# Side-chain swaps in a minibinder against glutathione S-transferase GST-6.0

The target is glutathione S-transferase GST-6.0 from Pseudomonadota.

Target sequence: MIFYDCSTAPSPRRARMFLAEKGLTPETHDISIAKDEQLGDAFRKVNPRATLPVLITNAGTTLTENLAIAMYLEDMHPEPPLIGTTPDERAEILQWNAICESQGATAVAEVLRNTNPHLKDRAIPGPANFKQIPQLAERGRVRVTLFKEMLEQRLDNSAYLAGDMFTFADISAFVFSDFARVIKMGVTEDTPNMLRWYEAIKARPSALI

Starting binder: MEETEEEKRRRELGIQSEEEAEELTEELLSWILQEFNGLSGRPFTKEQTEEMRRSFLELFLSEEETEEYFKR

Co-folded model of the target and the binder:
Amino acid sequence: MIFYDCSTAPSPRRARMFLAEKGLTPETHDISIAKDEQLGDAFRKVNPRATLPVLITNAGTTLTENLAIAMYLEDMHPEPPLIGTTPDERAEILQWNAICESQGATAVAEVLRNTNPHLKDRAIPGPANFKQIPQLAERGRVRVTLFKEMLEQRLDNSAYLAGDMFTFADISAFVFSDFARVIKMGVTEDTPNMLRWYEAIKARPSALI
Amino acid sequence: MEETEEEKRRRELGIQSEEEAEELTEELLSWILQEFNGLSGRPFTKEQTEEMRRSFLELFLSEEETEEYFKR
Repeated sequence: MIFYDCSTAPSPRRARMFLAEKGLTPETHDISIAKDEQLGDAFRKVNPRATLPVLITNAGTTLTENLAIAMYLEDMHPEPPLIGTTPDERAEILQWNAICESQGATAVAEVLRNTNPHLKDRAIPGPANFKQIPQLAERGRVRVTLFKEMLEQRLDNSAYLAGDMFTFADISAFVFSDFARVIKMGVTEDTPNMLRWYEAIKARPSALI
Repeated sequence: MEETEEEKRRRELGIQSEEEAEELTEELLSWILQEFNGLSGRPFTKEQTEEMRRSFLELFLSEEETEEYFKR
């Protein structure tokens, strides 16, 4: 099993944390996105889409999406469980992961795409020029606030997002919440239950690598 | 011991150290480059990437701290 990582990027961090929580130490290749190594001929033979993370299974299957990587690792190494042990538990964890992707990660991206000065004519990735829309950055900040308030409310009655156990949903929410620091919307005392949860996850060995 | 002006500014921004500011800079840079360099057909040049790195460092570091970073 071979893992292609980028130690500085938020998306590979989700897979890296999942591997570490499973106690797995696959052969790992650190690909520098800052040096455009993902665009090189060698890596593009591994993943033509030039994205990270990538997991190559023992059977030689190439997995390029965090959820797919997580599901594969859960099936191959069920202990400790990170995606539940029953259909209902799994469904709730996948539901929370989807909510965090759709309401957390996209909100931070909306702010960055519409306010970062280096993205002035690049508000949407791709070959076309898209102008920034300042009102979408303002909406994005409100969306990040609403995401944090949703987590705060959930964590008032639960140790973790999907219940009493740390799961893949918490990995996702933590990485997105931690990344919000780049727009100066990190986790603070304004959301004390979320802060307790955030600090607990930040202290895990898997979050420190 | 008294907190420096730079430490106070970082605390007010929610950043605990120069090292954290550098890590956030690289994280933001990596996110942008993955979003925009891959399949876009419009990759940033090395010069543009270094301009971005400086710009992002300046979000979290003083001008003096930023200049010291680039002297390393």

All structures and effects here come from comparing computed models of the complex, not from measurement.

## S30D and E35F

What do S30D and E35F do in the binder's second helix?

Result: Predicted binding is weaker, so the starting design remains the parent. Asp30 keeps serine's hydrogen bond to target Thr8 and adds one to the target's Ala34 backbone. Phe35 rests against target Pro125 but gives up the salt bridge to target Arg113, plausibly the costlier change.

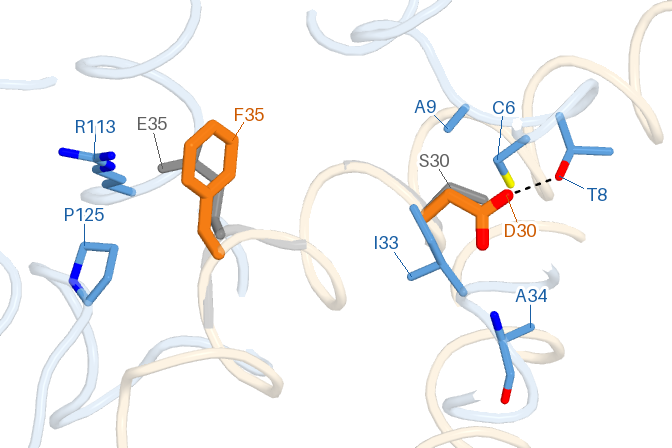
S30D and E35F near target Thr8, Ala34, Arg113 and Pro125, with old side chains gray, new ones orange and target residues blue. Dashes in these pictures mark polar contacts in a single prediction; the text counts only contacts that most of the models share.

## E20R and F56M

How does the mutant with E20R in helix 2 and F56M in helix 3 fare?

Result: It ranks about level with the parent, which stays. Arg20 loses the salt bridge to target Arg181, and Met56 only grazes target Asn116, where phenylalanine lay against both Asn116 and His118. Neither contact appears essential.

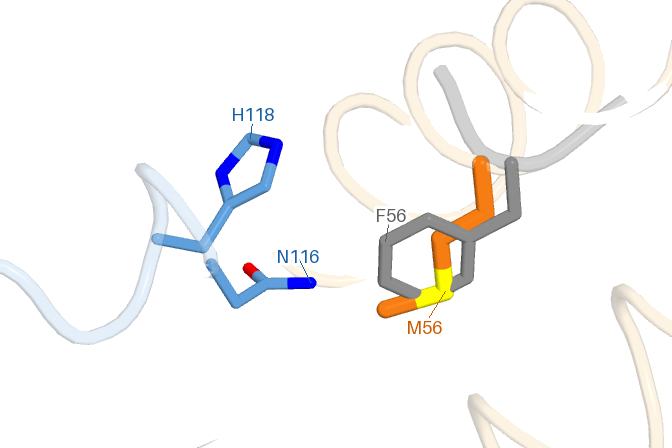
F56M beside target Asn116 and His118.

## L13K and L24P

What follows from L13K in helix 1 and L24P in helix 2?

Result: The mutant is expected to be a far weaker binder and is dropped. Lys13 largely loses leucine's contact with target Lys184, and Pro24 hardly reaches target Arg181 and Val182. Like-charge repulsion and a helix disturbed by proline are both possible causes.

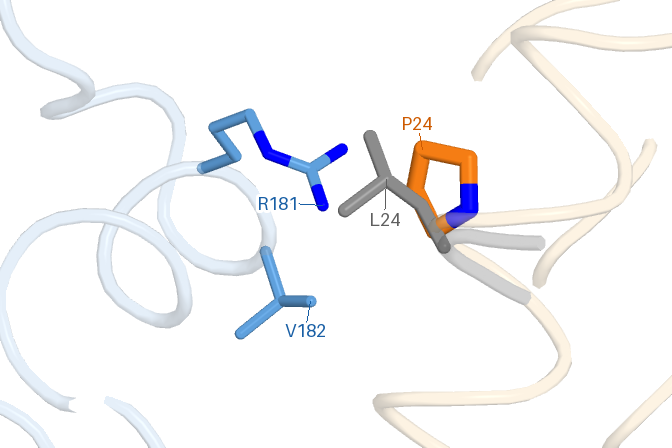
L24P beside target Arg181 and Val182.

## L24Q, S30V, W31F and N37L

How does helix 2 respond to L24Q, S30V, W31F and N37L?

Result: The mutant ranks far worse and is discarded. It has no reliable modelled position, so only the old contacts offer clues. Trp31 lies against target Pro10, Ala109, Leu112 and Phe179, a hydrophobic patch that phenylalanine might fill less well. Valine and leucine cannot make the side-chain hydrogen bonds to target Thr8 and Asp36, and glutamine brings polarity beside target Val182.

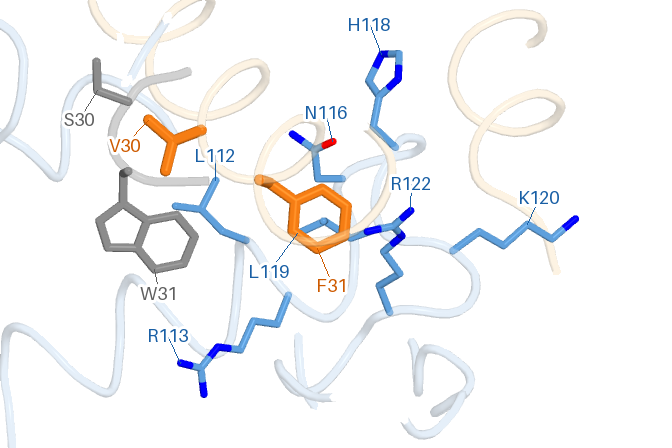
W31F and S30V laid onto the parent's pose, with target residues including Leu112, Arg113 and His118.

## E20Y, E35A, G38A and T49L

What about E20Y and E35A in helix 2, G38A in the following loop and T49L in helix 3?

Result: Predicted binding weakens, and the parent is retained. The salt bridges to target Arg181 and Arg113 both disappear. Ala38 gains a backbone hydrogen bond to target Arg44 and contact with target Ala50, while Leu49, like threonine, only brushes target Ala34. As with E35F, leaving Arg113 without an acidic partner may be the problem.

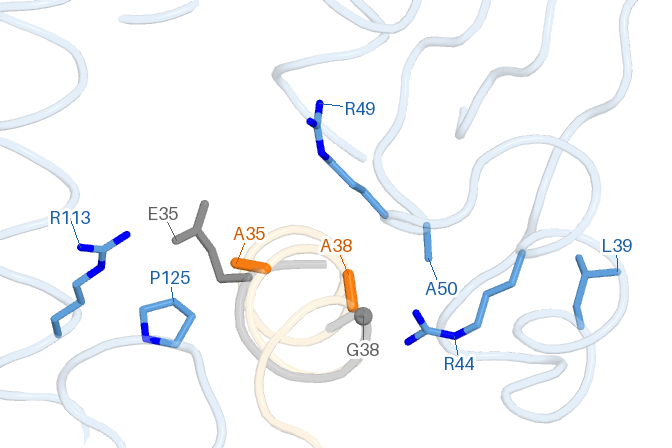
G38A and E35A near target Arg44, Ala50, Arg113 and Pro125.

## L33V and F36L

What happens with the smaller hydrophobic side chains of L33V and F36L in helix 2?

Result: This mutant ranks far below the parent and is not kept. Val33 holds on to target Ile33 but loses Ala34, and Leu36 meets target Leu119, Arg122 and Pro125 just as phenylalanine did. The next binder loop loses contact with target Gly126 and Pro127. These modest changes do not explain so large a drop.

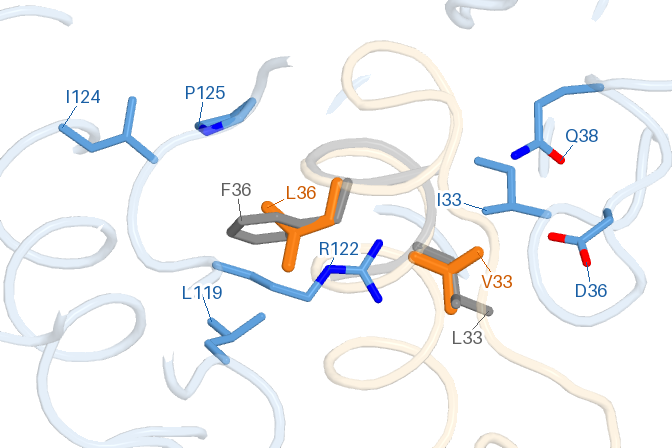
F36L and L33V near target Ile33, Leu119, Arg122 and Pro125.

## S30D, F36T, S55H and K71S

What comes of S30D and F36T in helix 2, S55H in helix 3 and K71S in helix 4?

Result: Predicted binding is essentially unchanged, and the parent stays. Asp30 and His55 preserve the hydrogen bonds to target Thr8 and His118, respectively, and position 71 has no lasting target contact. Thr36 retains only target Arg122 among phenylalanine's neighbours, which suggests that position 36 does not require an aromatic ring.

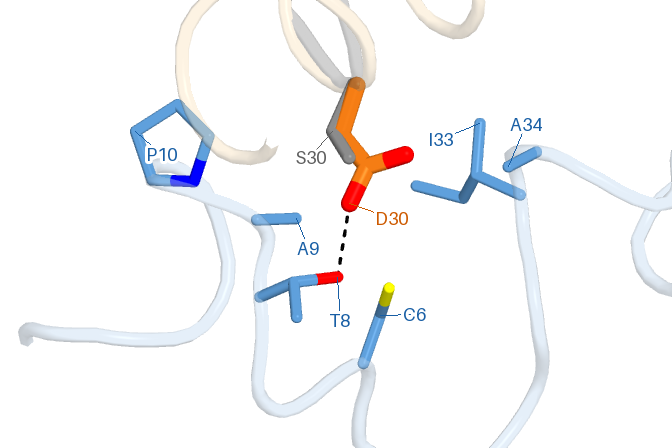
S30D beside target Thr8, Ala9 and Ile33.

## Q16F

What does Q16F do in the loop before helix 2?

Result: The mutant ranks better and becomes the parent. Glutamine had no stable target contact, and Phe16 only skims target Arg181. Nearby, binder Arg11 gains a salt bridge to target Glu189, and the backbone of binder Gly14 hydrogen-bonds to target Lys184. The benefit may be indirect, with the ring settling this loop against the target.

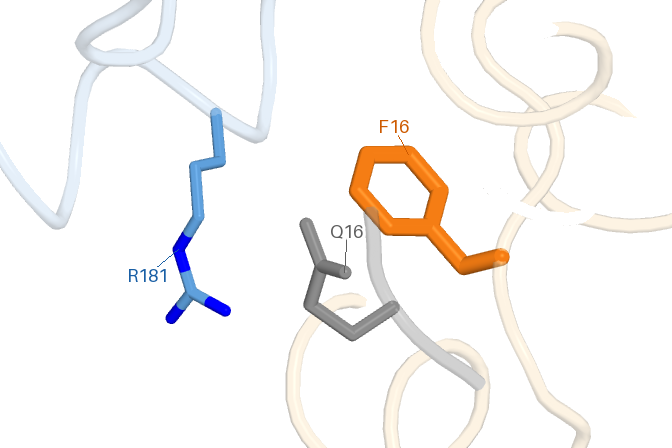
Q16F near target Arg181, with the old binder laid onto the new pose.

## L28K, S30A, F56M and F60Y

How do L28K and S30A in helix 2 combine with F56M and F60Y in helix 3?

Result: Predicted binding is much weaker, with no dependable pose, so the Q16F parent stands. Leu28 lies against target Leu112 and Val182, and Phe60 also touches Val182. A charge or hydroxyl could be costly on this nonpolar surface, and Ala30 lacks the hydroxyl that bonds to target Thr8. F56M, tolerated earlier, is a less likely cause.

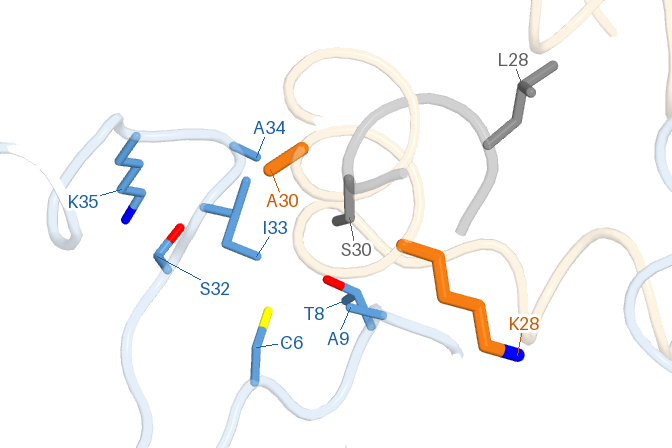
S30A and L28K laid onto the parent's pose, with target residues including Thr8, Ala9 and Ile33.

## L24K and M52R

What is the effect of adding positive charges with L24K in helix 2 and M52R in helix 3?

Result: The mutant ranks much worse and is set aside, lacking a trustworthy placement on the target. In the parent, Leu24 contacts target Arg181 and Met52 contacts target His118. Lysine could be repelled by that arginine, though the two swaps cannot be separated.

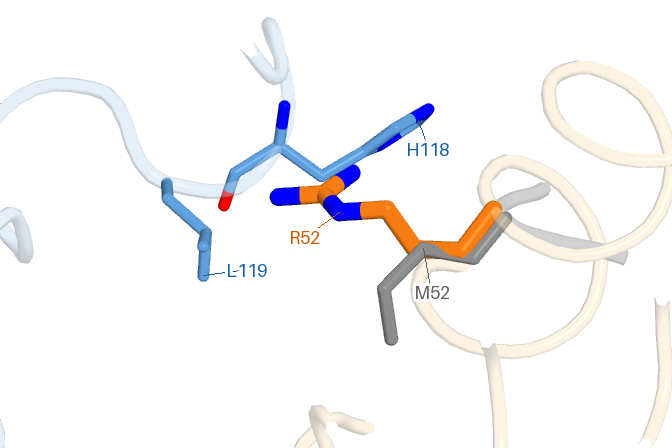
M52R laid onto the parent's pose near target His118 and Leu119.

## E12R, S30D, F36D and F70W

What happens with E12R in helix 1, S30D and F36D in helix 2, and F70W in helix 4?

Result: The mutant is expected to be a stronger binder, and all four swaps pass into the new parent. Position 12, previously without a steady partner, now forms a salt bridge with target Glu189. Asp36 trades phenylalanine's hydrophobic contacts for salt bridges to target Arg113 and Arg122. Asp30 keeps the bond to target Thr8 and adds one to the target's Ala34 backbone, while Trp70 makes no lasting contact. Better charge matching is a plausible explanation, but no swap is isolated.

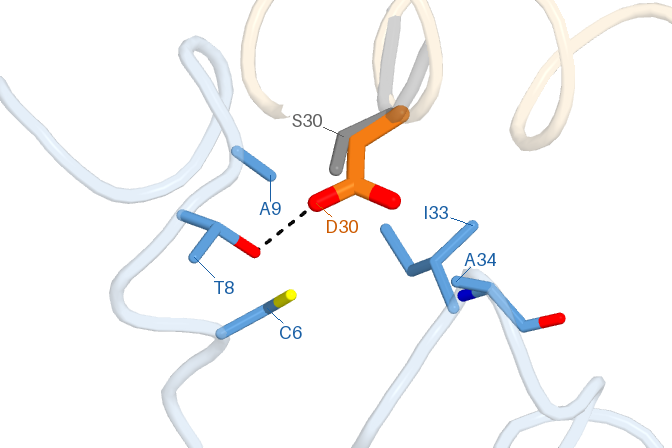
S30D beside target Thr8, Ala9 and Ala34.

## D30R and R42H

How do D30R in helix 2 and R42H in the following loop compare with this parent?

Result: Predicted binding is weaker, and neither swap is kept. Arg30 still hydrogen-bonds to target Thr8, and exchanges the backbone bond to target Ala34 for one to Ser7. The shorter His42 keeps only its backbone bond to target Arg122, losing arginine's bonds to target Asn129 and the backbone of Asp121, Gly126 and Ala128. That lost network is the likelier cause.

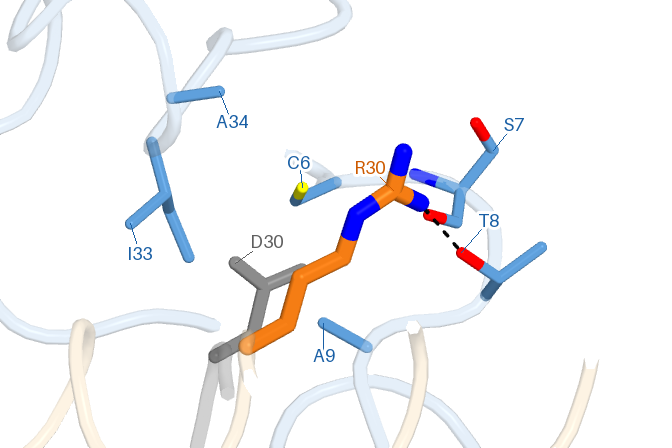
D30R near target Ser7, Thr8 and Ala34.

## L61Q

What does L61Q do in helix 3?

Result: The ranking hardly moves, so the parent is unchanged. Neither side chain has a stable target contact. The backbones of binder Ser62 and Glu64 gain hydrogen bonds to target Lys184, but contacts are lost elsewhere.

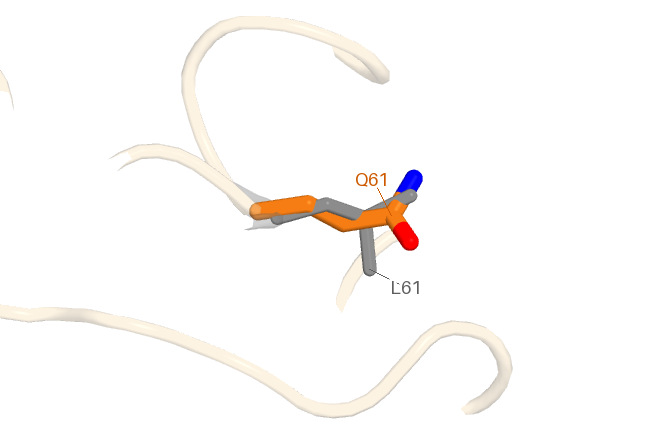
L61Q, with no target residue close enough to draw.

## L28E, D30G, F44H and F56Y

What follows from L28E and D30G in helix 2, F44H in the next loop and F56Y in helix 3?

Result: A far weaker binder is expected, and the mutant, which cannot be placed reliably, is dropped. Like lysine earlier, Glu28 would put a charge beside target Leu112 and Val182. Glycine removes the side-chain bond to target Thr8 and may loosen the helix. The other swaps add polarity to rings that touch target Arg122 (Phe44) and Asn116 and His118 (Phe56). Any of these could contribute.

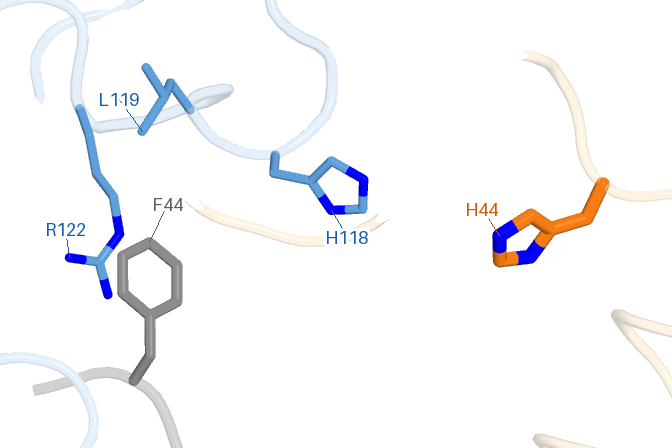
F44H laid onto the parent's pose near target His118, Leu119 and Arg122.

## E18P

What does E18P do near the start of helix 2?

Result: Predicted binding holds steady, and the parent stays. Neither residue engages the target consistently. Proline generally fits a helix's first turn better than its middle, which may be why it is tolerated here.

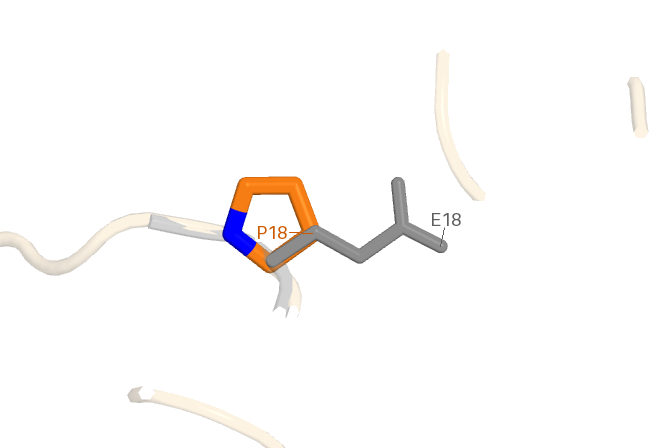
E18P, with no target residue near enough to show.

## E27M and L61Q

How does E27M in helix 2 fare together with L61Q in helix 3?

Result: The mutant ranks better and becomes the parent, carrying both swaps. L61Q alone made little difference to the same parent, which points to E27M. Met27 keeps the contacts with target Pro10 and Phe179, whose nonpolar rings probably suit methionine better than a carboxylate. Binder Glu23 takes over the salt bridge to target Arg181, while Gln61 remains without a steady partner.

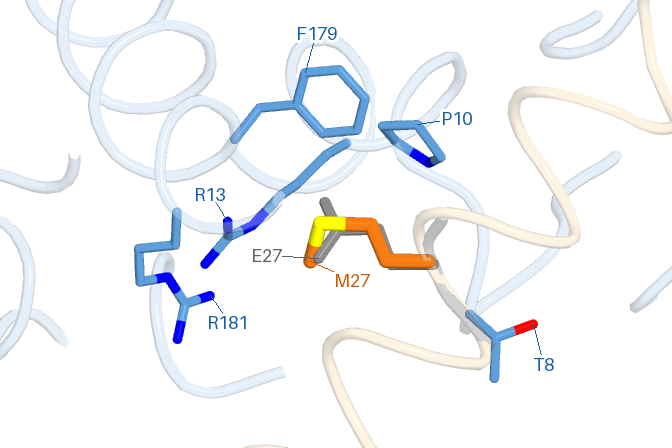
E27M near target Pro10, Phe179 and Arg181.

## E26Q

What happens when E26Q removes a charge from helix 2?

Result: The mutant ranks about the same, and Glu26 is retained. Both side chains lie against target Thr8, so this contact seems indifferent to the charge.

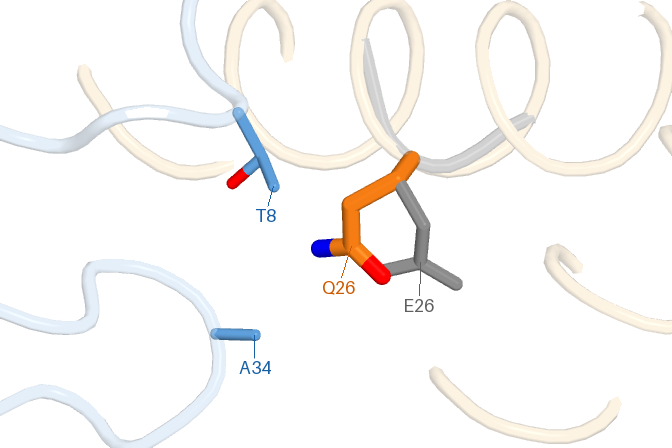
E26Q near target Thr8 and Ala34.

## What this target wants from a binder

The best design carries E12R, Q16F, E27M, S30D, F36D, L61Q and F70W. It ranks far better than the start, and its interface is predicted with confidence.

Final binder: MEETEEEKRRRRLGIFSEEEAEELTEMLLDWILQEDNGLSGRPFTKEQTEEMRRSFLELFQSEEETEEYWKR

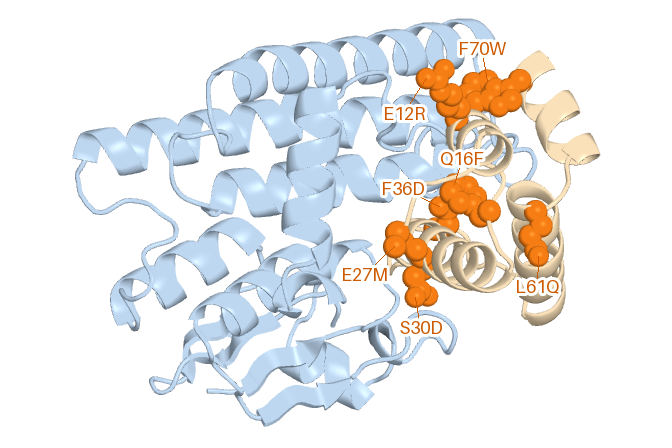
The final complex, with the target pale blue, the binder pale orange and the changed side chains as orange spheres.

The predictions favor a hydrophobic face on helix 2, with binder Met27, Leu28 and Trp31 covering target Pro10, Ala109, Leu112, Phe179 and Val182. Binder Leu24 and Phe16 lie against target Arg181. Beyond that helix, binder Met52, Ser55 and Phe56 surround target His118, and Thr66, Tyr69 and Trp70 meet target Lys184.

Around this core they favor matched polar groups: binder Arg12 for target Glu189 and Asp190, binder Glu23 for target Arg181, and binder Asp36 for target Arg113 and Arg122. Serine or aspartate at binder position 30 bonds to target Thr8, and the long binder Arg42 reaches the target's backbone between Asp121 and Ala128.

They disfavor charge at binder position 28, replacing binder Leu24 with proline or a polar residue, shortening binder Arg42, and removing the acidic partner of target Arg113. Each of these was tried only alongside other swaps, so these cautions are inferences.